The surface this binder covered was a greasy, aromatic ridge running from a loop into a helix, with a strand edge on one side and scattered acidic residues around it. It belongs to the GSKIP domain-containing protein of Sparassis crispa, and the binder is an 81-residue helical miniprotein. No laboratory measurements entered this account: structures and binding effects alike are computational predictions.

Target sequence: MASDPPDGEFLPFVYSELTNALREQEAFGIKNAAITHFSSFEAVAHVVLLEGRTVVVSLTSRGYTLGVEPERDDPDAAEPFGTTFESIEALLQCVSPMYLAARQAALSSKLGLLS

Starting binder sequence: HFFEMIEALEEMDEEGLERYLEVFVEEIIKYFEEEKEEEKEEEFKYSLRLLKMAKRGKSEEERREIMRRFLKWMRKLLKRN

Predicted structure:
């Protein structure tokens, strides 16, 4: 019983693409995500990483950008503010070691490395 | 007219899409210009840039899915009045 698609509601293409990208990651690589605002030219989501930390992700025609979230106790976050990634996977690999581990596990399963 | 073109694009394989994409895009942009739909024109051009970015580095199957979503979105844009 999946959620029904929007009924005749017009949504920007950027919203649809961010939604799809995050939905694809929910099976393996993040805990959840929610789009928090959008326009015709930007969509922004709060993404809860497997680590339990929330990051802000923005999508524009330039790519996926890691946004600044007022996180409480992360002064050493060497996160590359303003860096634009060409894919959500690249962004998540940069900020989430558990994402990388989950992706490797999924890849190993595809190759039949488990006996 | 445009809906028929979109239906044809939805049935094309990747080779057909590559061949006809620019012609179709040019016709849509010209249509928005002639109808003075400046907001739709701007949003369409922006979404086209996003489409090109989203397709980079993707498999053929992934690119086809992205294109399908773009064409679905474009139908809705053309219907909005």
């Amino acid at each position: 019983m999946a959620s029904d698609p929007p009924d005749g509601e017009f949504l920007p293409f950027v919203y649809s693409e961010l939604t799809n990208a995050l939905r694809e990651q929910e099976a393996f690589g993040i805990k959840n995500a929610a789009i928090t605002h959008f326009s015709s030219f930007e969509a922004v989501a709060h993404v809860v990483l497997l680590e339990g930390r929330t990051v802000v992700v923005s999508l524009t025609s330039r790519g996926y950008t890691l946004g600044v979230e007022p996180e409480r106790d992360d002064p050493d976050a060497a996160e590359p503010f303003g860096t634009t990634f060409e894919s959500i996977e690249a962004l998540l690999q940069c900020v989430s070691p558990m994402y990388l581990a989950a992706r490797q596990a999924a890849l190993s399963s595809k190759l039949g490395l488990l006996s | 007219h445009f809906f028929e073109m979109i239906e044809a694009l939805e049935e094309m394989d990747e080779e057909g899409l590559e061949r006809y994409l620019e012609v179709f895009v040019e016709e849509i942009i010209k249509y928005f210009e002639e109808e003075k739909e400046e907001e739709k024109e701007e949003e369409f051009k922006y979404s086209l840039r996003l489409l090109k970015m989203a397709k980079r580095g993707k498999s053929e199957e992934e690119r086809r899915e992205i294109m399908r979503r773009f064409l679905k979105w474009m139908r809705k844009l053309l219907k909005r009045n």

On the target, F10, L11, P12 and F13 formed the ridge, V14, E17 and N20 continued it, and F41, L59, S61 and G63 lay alongside. The binder met them with two helices. Helix 3 supplied E42, E43, Y46, S47, L50, L51 and M53. Helix 4 supplied R69, F70, W73, K76 and L77, with R80 just beyond. The binder's L50 filled the space between F13, V14 and L59, while its R69 paired with the target's E17.

### E42W

With E42W, at the start of the binder's helix 3, the binder was predicted to bind the target less tightly, by a plain margin. E42 had rested against the target's F41; W42 kept only a marginal contact there. The larger aromatic ring probably did not fit this edge well, although F41 is itself aromatic. The parent stayed as it was.

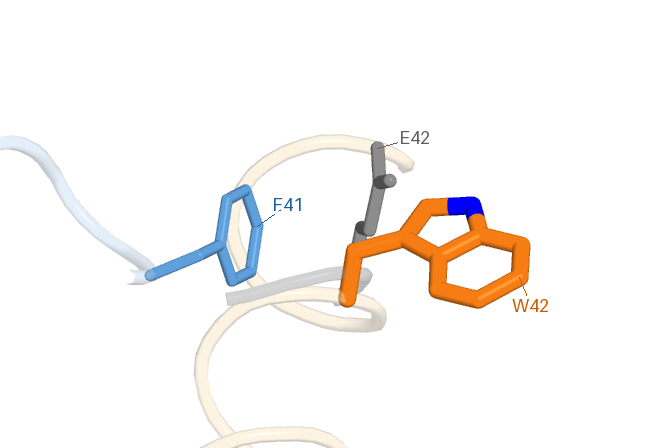
Close-up of E42W beside the target's F41, with the old side chain in gray, the new one in orange and the target in blue. Throughout, dashed lines are the polar contacts of just the one model drawn; the description keeps to bonds found in a majority of the models.

### L50N, L51I, R69K and F70E

The thing to know about L50N, L51I, R69K and F70E, two substitutions on each binding helix, is that together they were predicted to weaken the interaction greatly. In the parent, L50, L51 and F70 all met the target's F13, and R69 paired with E17. The model found no reliable placement for the variant, so its new contacts cannot be read. Putting polar N50 and charged E70 against a greasy surface is a likely contributor, but the four effects were not separated. The parent was retained.

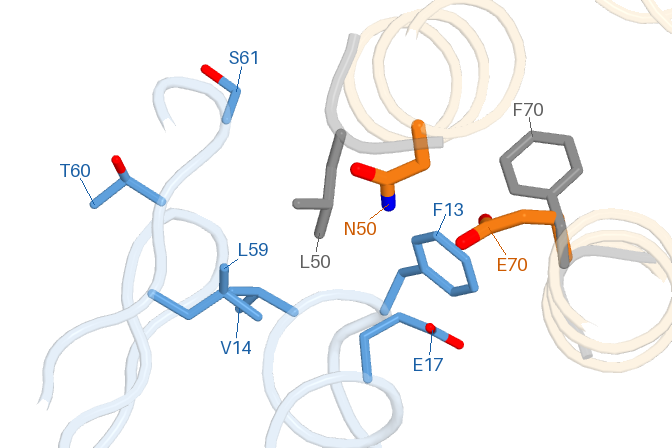
Close-up of L50N and F70E, laid onto the earlier design's pose, near the target's F13, V14, E17 and L59.

### H1S

Per the model, binding after H1S, in the loop at the binder's first residue, moved upward by a plain margin relative to the parent. Neither H1 nor S1 held a steady contact with the target, so the contacts do not explain the gain. S1 was carried forward into a new parent.

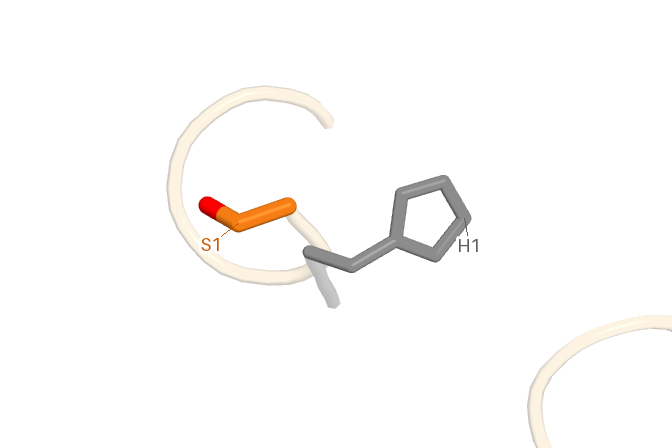
Close-up of H1S, with no target residue close enough to be drawn.

### L50F, M53L, R69A and W73F

The predicted outcome of L50F, M53L, R69A and W73F for engagement of the target was a large loss. L50 and M53 sat on helix 3, the former against F13, V14, L59 and S61, the latter against G63. On helix 4, R69 paired with E17, and W73 covered F10 and F13 while hydrogen-bonding to the backbone of L11. The variant had no trustworthy pose. A69 carries no charge to pair with E17, which may have contributed, but the group hides each share. The parent, with S1, was unchanged.

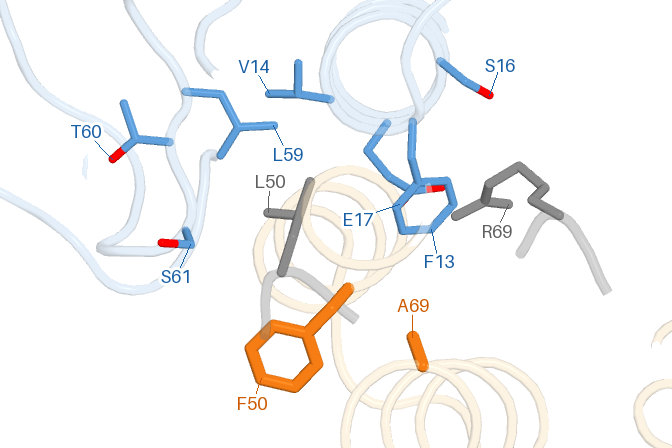
Close-up of L50F and R69A, laid onto the earlier design's pose, near the target's F13, V14, E17 and L59.

### M53Q, I66V, R69S and L77K

Under the M53Q, I66V, R69S and L77K variant, interaction with the target was predicted to be strongly disfavoured. On helix 3, Q53 kept contact with G63, reached S61 and gained a hydrogen bond to the backbone of E86. On helix 4, V66 grazed F13 and E17 much as I66 had, and K77 still touched F10. S69, however, lost the salt bridge to E17 and kept only slight contacts. That lost charge pairing probably mattered, though the variant did not isolate it. None of the four was kept.

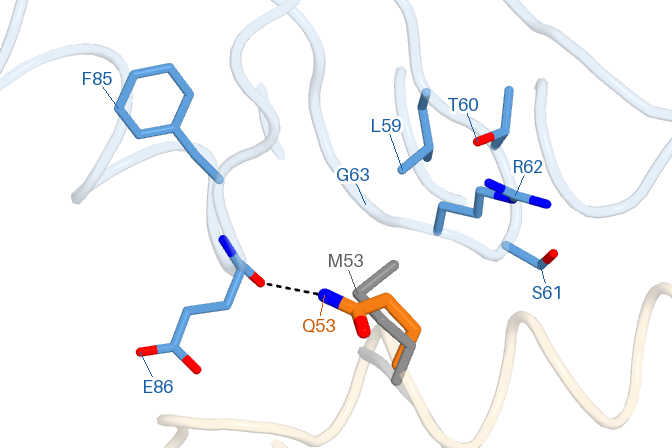
Close-up of M53Q near the target's S61, G63 and E86.

### M53L

With M53L, on helix 3, the binder was predicted to bind about as tightly as the parent. M53 had rested on the target's G63; L53 spread light contacts over L59, T60, S61, R62, G63 and E86, and the binder's L50 also reached E17. Both side chains are nonpolar, which may be why the exchange cost little. The parent kept M53.

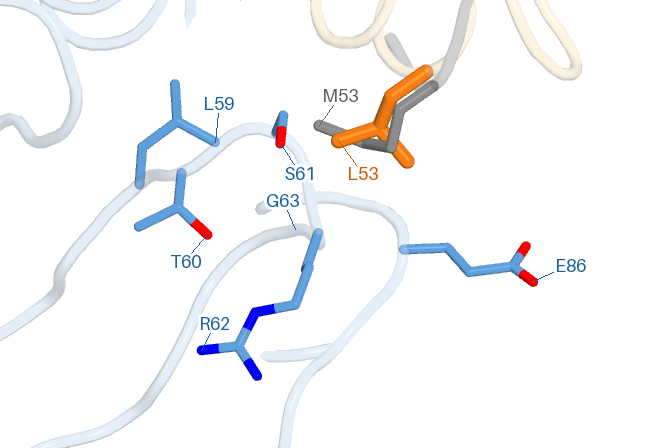
Close-up of M53L near the target's L59, S61, G63 and E86.

### Y46D

The thing to know about Y46D, midway along helix 3, is that it was predicted to leave the strength of the interaction about the same. Y46 had touched F41, T60 and S61 and hydrogen-bonded to the backbones of F41 and S61. D46 gave up some of that contact but stayed against F41 and made a hydrogen bond to S61. A small polar side chain could apparently still satisfy this polar edge. The substitution was not carried forward.

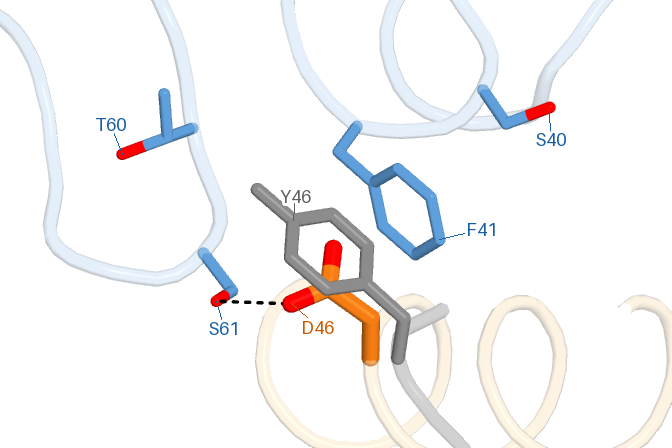
Close-up of Y46D near the target's S40, F41, T60 and S61.

### I66F

Per the model, binding after I66F, on helix 4, moved sharply downward relative to the parent. I66 had only grazed F13 and E17, and F66 kept a slight contact with E17 alone. The extra bulk of phenylalanine may have been hard to accommodate, but such small contact changes do not account for so large a drop. I66 stayed in the parent.

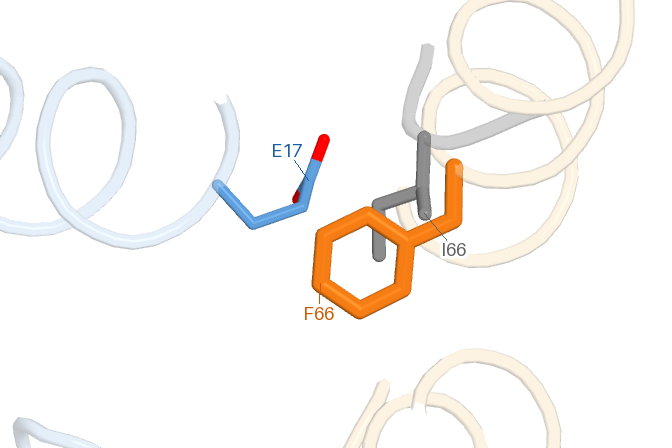
Close-up of I66F near the target's E17.

### A54P, W73K, K76L and R80M

The predicted outcome of A54P, W73K, K76L and R80M for engagement of the target was a large loss. At the end of helix 3, P54 exchanged a slight touch on E17 for one on E86. On helix 4, K73 kept a hydrogen bond to the backbone of L11 and added one to S16, but no longer covered F10; L76 lost its F10 contact as well. M80, beyond the helix, still met F10. Replacing a broad aromatic with a charged chain on the greasy ridge was a probable cost, one of four possible. The parent was retained.

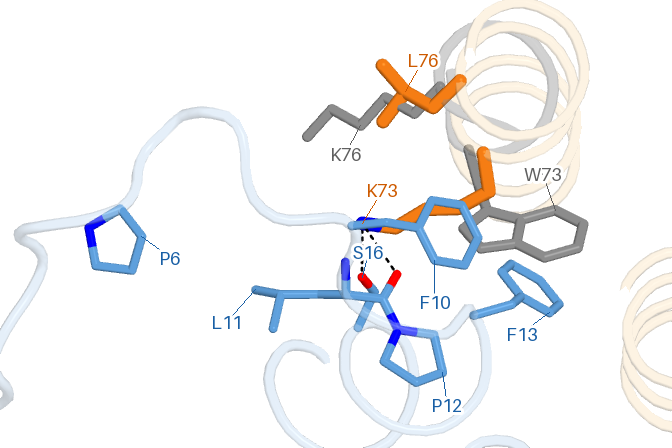
Close-up of W73K and K76L near the target's F10, L11, F13 and S16.

### Y46H, R69Y, L77Q and R80A

Under the Y46H, R69Y, L77Q and R80A variant, interaction with the target was predicted to be strongly disfavoured. The parent had Y46 at F41 and S61, R69 paired with E17, and both L77 and R80 against F10. No dependable pose emerged for the variant, so the fate of those contacts is unknown. Y69 lacks the positive charge that had answered E17, a plausible part of the loss, though not a proven one. All four original residues stayed.

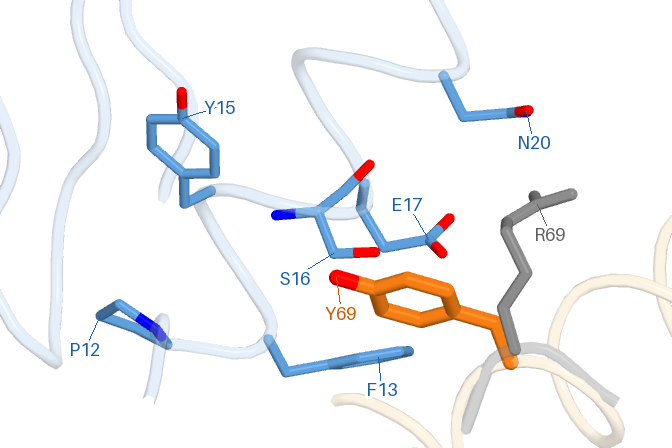
Close-up of R69Y, laid onto the earlier design's pose, near the target's F13, S16, E17 and N20.

### A54R

With A54R, near the end of helix 3, the binder was predicted to bind the target about as tightly as before. A54 had only brushed E17, whereas R54 lay against it and formed a salt bridge. The binder's K58 also gained one with E89. Opposite charges suit this acidic patch, yet the added pairings brought no clear predicted gain. The parent kept A54.

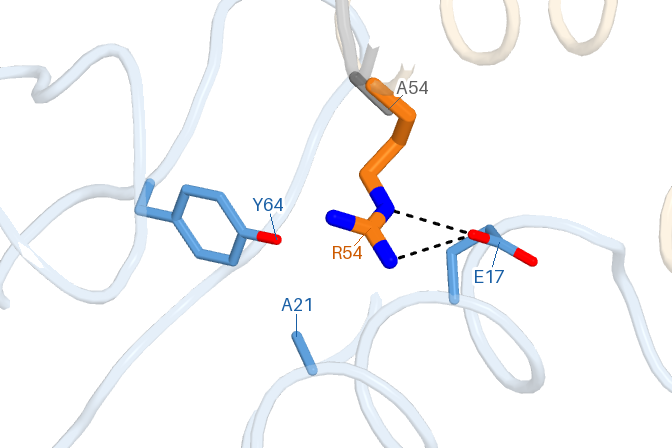
Close-up of A54R near the target's E17, A21 and Y64.

### D13G, E22P, Y46D and R56K

The thing to know about D13G, E22P, Y46D and R56K is that together they were predicted to weaken the interaction greatly. D13, in a loop, and E22, on helix 2, had no steady target contact before or after. D46 lost the contacts Y46 had made, K56 lost R56's slight touch on E86, and the binder's W73 lost its hydrogen bond to the backbone of L11. Y46D alone had been nearly neutral, so the other substitutions, or the combination, probably mattered; proline within helix 2 is one suspect. The parent did not change.

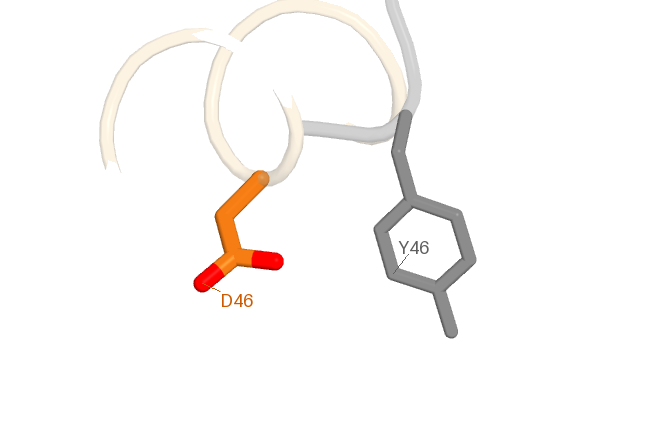
Close-up of Y46D, with the old binder laid onto the new pose and no target residue close enough to be drawn.

### E42D, M53D, K76R and L77E

Per the model, binding after E42D, M53D, K76R and L77E moved sharply downward relative to the parent. On helix 3, E42 had touched F41 and M53 had touched G63; on helix 4, K76 and L77 had both lain on F10. The variant's pose was too uncertain to show what replaced those contacts. Added negative charge at positions 53 and 77, near E86 and greasy F10 respectively, may have been unwelcome, but neither was tested alone. The parent was retained.

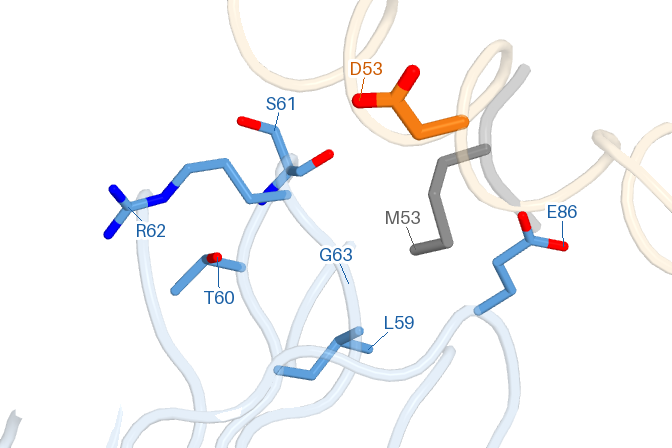
Close-up of M53D near the target's L59, S61, G63 and E86.

### F70Y

The predicted outcome of F70Y, on helix 4, for engagement of the target was a large loss. F70 had rested on the target's F13; Y70 had no steady contact, and the whole binder shifted. E43 lost its contact with F10, and S47 lost its contact with F13. The substitution adds a single polar hydroxyl, which may have been poorly tolerated in this greasy setting. F70 stayed.

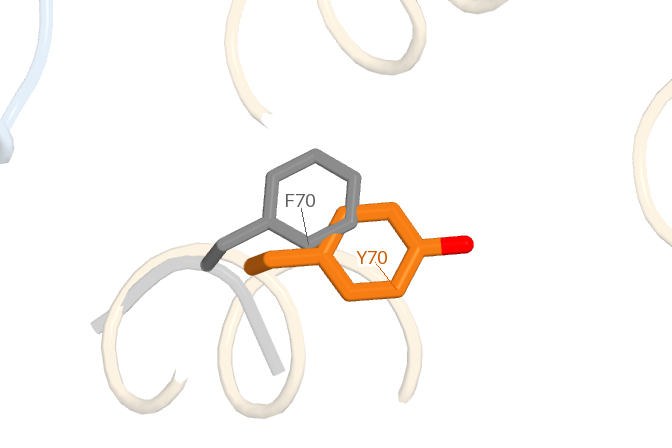
Close-up of F70Y, with the old binder laid onto the new pose and no target residue close enough to be drawn.

### F2P, Y46D, M53L and A54R

Under the F2P, Y46D, M53L and A54R variant, interaction with the target was predicted to be favoured, by a plain margin. Position 2, at the start of helix 1, had no steady target contact before or after. On helix 3, D46 kept F41 and hydrogen-bonded to S61, L53 lay against E86, and R54 formed salt bridges with both E17 and E24. L50 also reached E17, and K58 paired with E89. The extra charge pairing may have helped, but Y46D, M53L and A54R had each been nearly neutral alone, and F2P was never tested alone. All four joined S1 in the new parent.

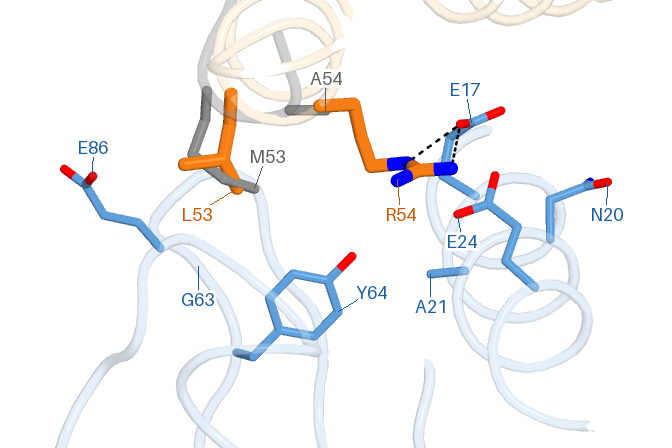
Close-up of M53L and A54R near the target's E17, A21, E24 and E86.

### L51M

With L51M, on helix 3, the binder was predicted to bind about as tightly as the new parent. L51 had rested on the target's F13, and M51 did the same. Both are nonpolar and of similar size, a likely reason for the small effect. The parent kept L51.

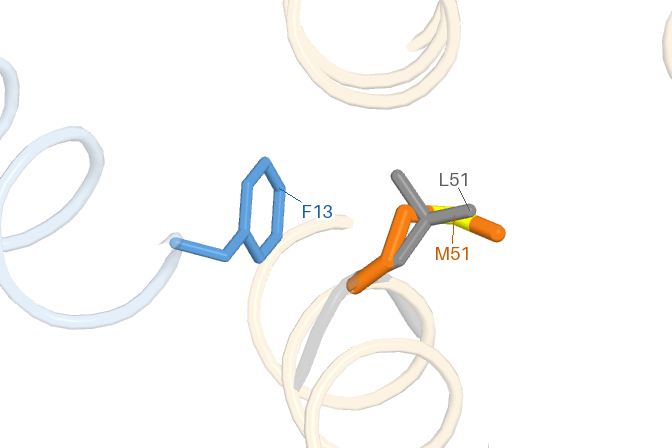
Close-up of L51M near the target's F13.

### E43V, L50F, R69K and K76F

The thing to know about E43V, L50F, R69K and K76F is that together they were predicted to weaken the interaction greatly. On helix 3, V43 lost E43's contact with F10 and its hydrogen bond to S40, while F50 no longer reached V14 or E17. On helix 4, K69 moved onto F13 and lost the salt bridge to E17, and F76 left F10 for a slight touch on S40. The pose shifted, and contacts from E42, D46 and R56 went too. Valine cannot replace glutamate's polar interaction, one probable cost among several. The parent was unchanged.

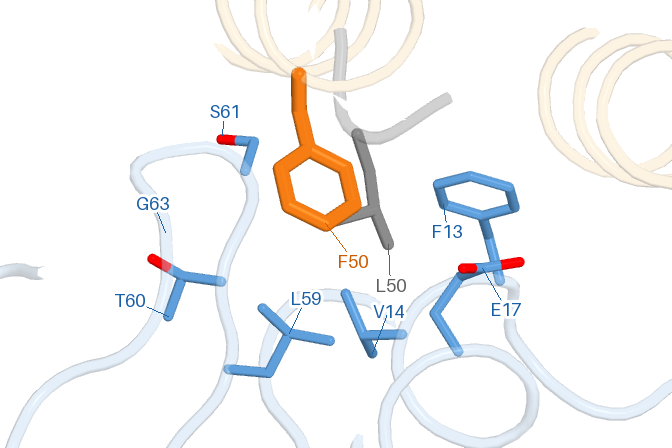
Close-up of L50F near the target's F13, V14, E17 and L59.

### L21M, K30R, E60P and K76E

Per the model, binding after L21M, K30R, E60P and K76E moved neither clearly up nor clearly down. L21 and K30, on helix 2, and E60, at the start of helix 4, had no steady target contact, and their replacements had none either. E76 still lay on F10 as K76 had, though E43 lost its own contact there. Position 76 may depend little on the sign of its charge. The parent stayed.

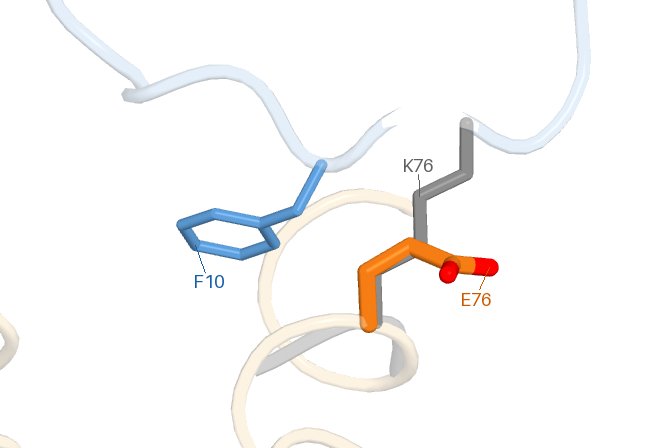
Close-up of K76E near the target's F10.

### E42D, S47Q, K58R and K76R

The predicted outcome of E42D, S47Q, K58R and K76R for engagement of the target was little or no change. On helix 3, the shorter D42 only skimmed F41, while Q47 kept F13 and added hydrogen bonds to the backbones of V14 and S40. R58, in the loop, preserved the salt bridge with E89, and R76, on helix 4, stayed on F10. Against this, E43 lost its contacts with F10 and S40, and L50 lost E17. These gains and losses may have offset one another. The substitutions were not carried forward.

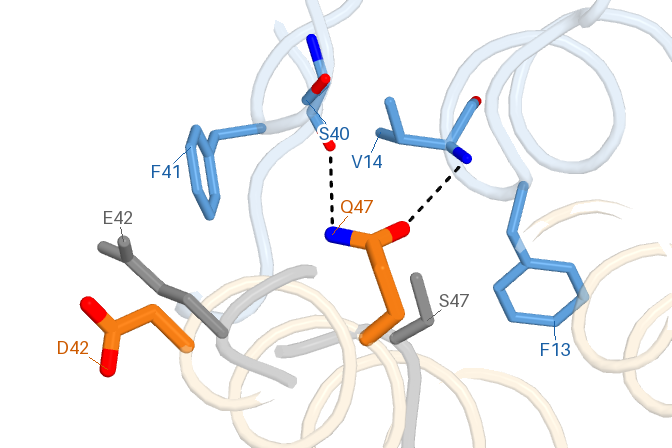
Close-up of S47Q and E42D near the target's F13, V14, S40 and F41.

### The best design and what the target wanted

The best-ranked design was therefore the parent carrying H1S, F2P, Y46D, M53L and A54R. Its predicted binding was far stronger than the starting binder's.

Final binder sequence: SPFEMIEALEEMDEEGLERYLEVFVEEIIKYFEEEKEEEKEEEFKDSLRLLKLRKRGKSEEERREIMRRFLKWMRKLLKRN

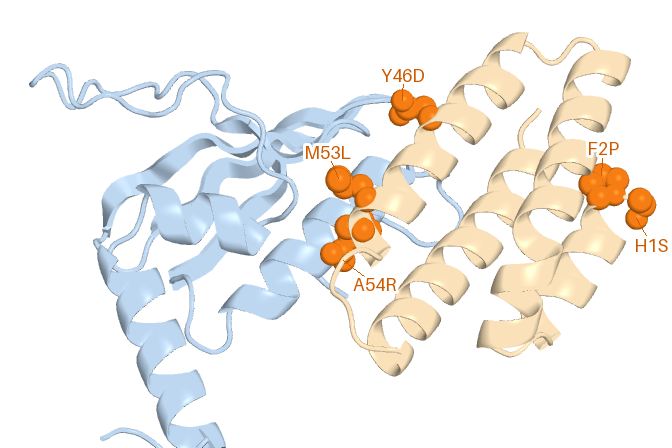
The whole final complex, with the target in pale blue, the binder in pale orange and the side chains that differ from the start as orange spheres.

The predictions favored a nonpolar helix face against the target's F10 and F13. The clearest evidence was at F70, where a tyrosine alone was costly. L51 tolerated methionine, another nonpolar residue. L50, W73 and L77 appeared to belong to the same face: every variant that changed them fared much worse, but always alongside other substitutions. I66 was best left alone, since phenylalanine there was costly despite the slight contact.

Around that face, the predictions favored positive charge near the target's acidic residues. R69 faced E17, and every variant that replaced it lost heavily, though never in isolation. R54 added pairings with E17 and E24 and was tolerated alone, while K58 or R58 could pair with E89.

The polar edge near S40, F41 and S61 accepted aspartate at position 46. Keeping E43 looked prudent, but its replacement was tested only in a group. E42 was better than tryptophan beside F41. Position 53 accepted leucine, and position 76 accepted either charge within some groups.

What the predictions advised against was adding bulk at positions 42 and 66, or a polar group at position 70. More tentatively, they disfavored polar or charged replacements at 50, 73 and 77, and loss of the positive charge at 69. The gain from H1S was a reminder that some predicted effects had no explanation in the contacts.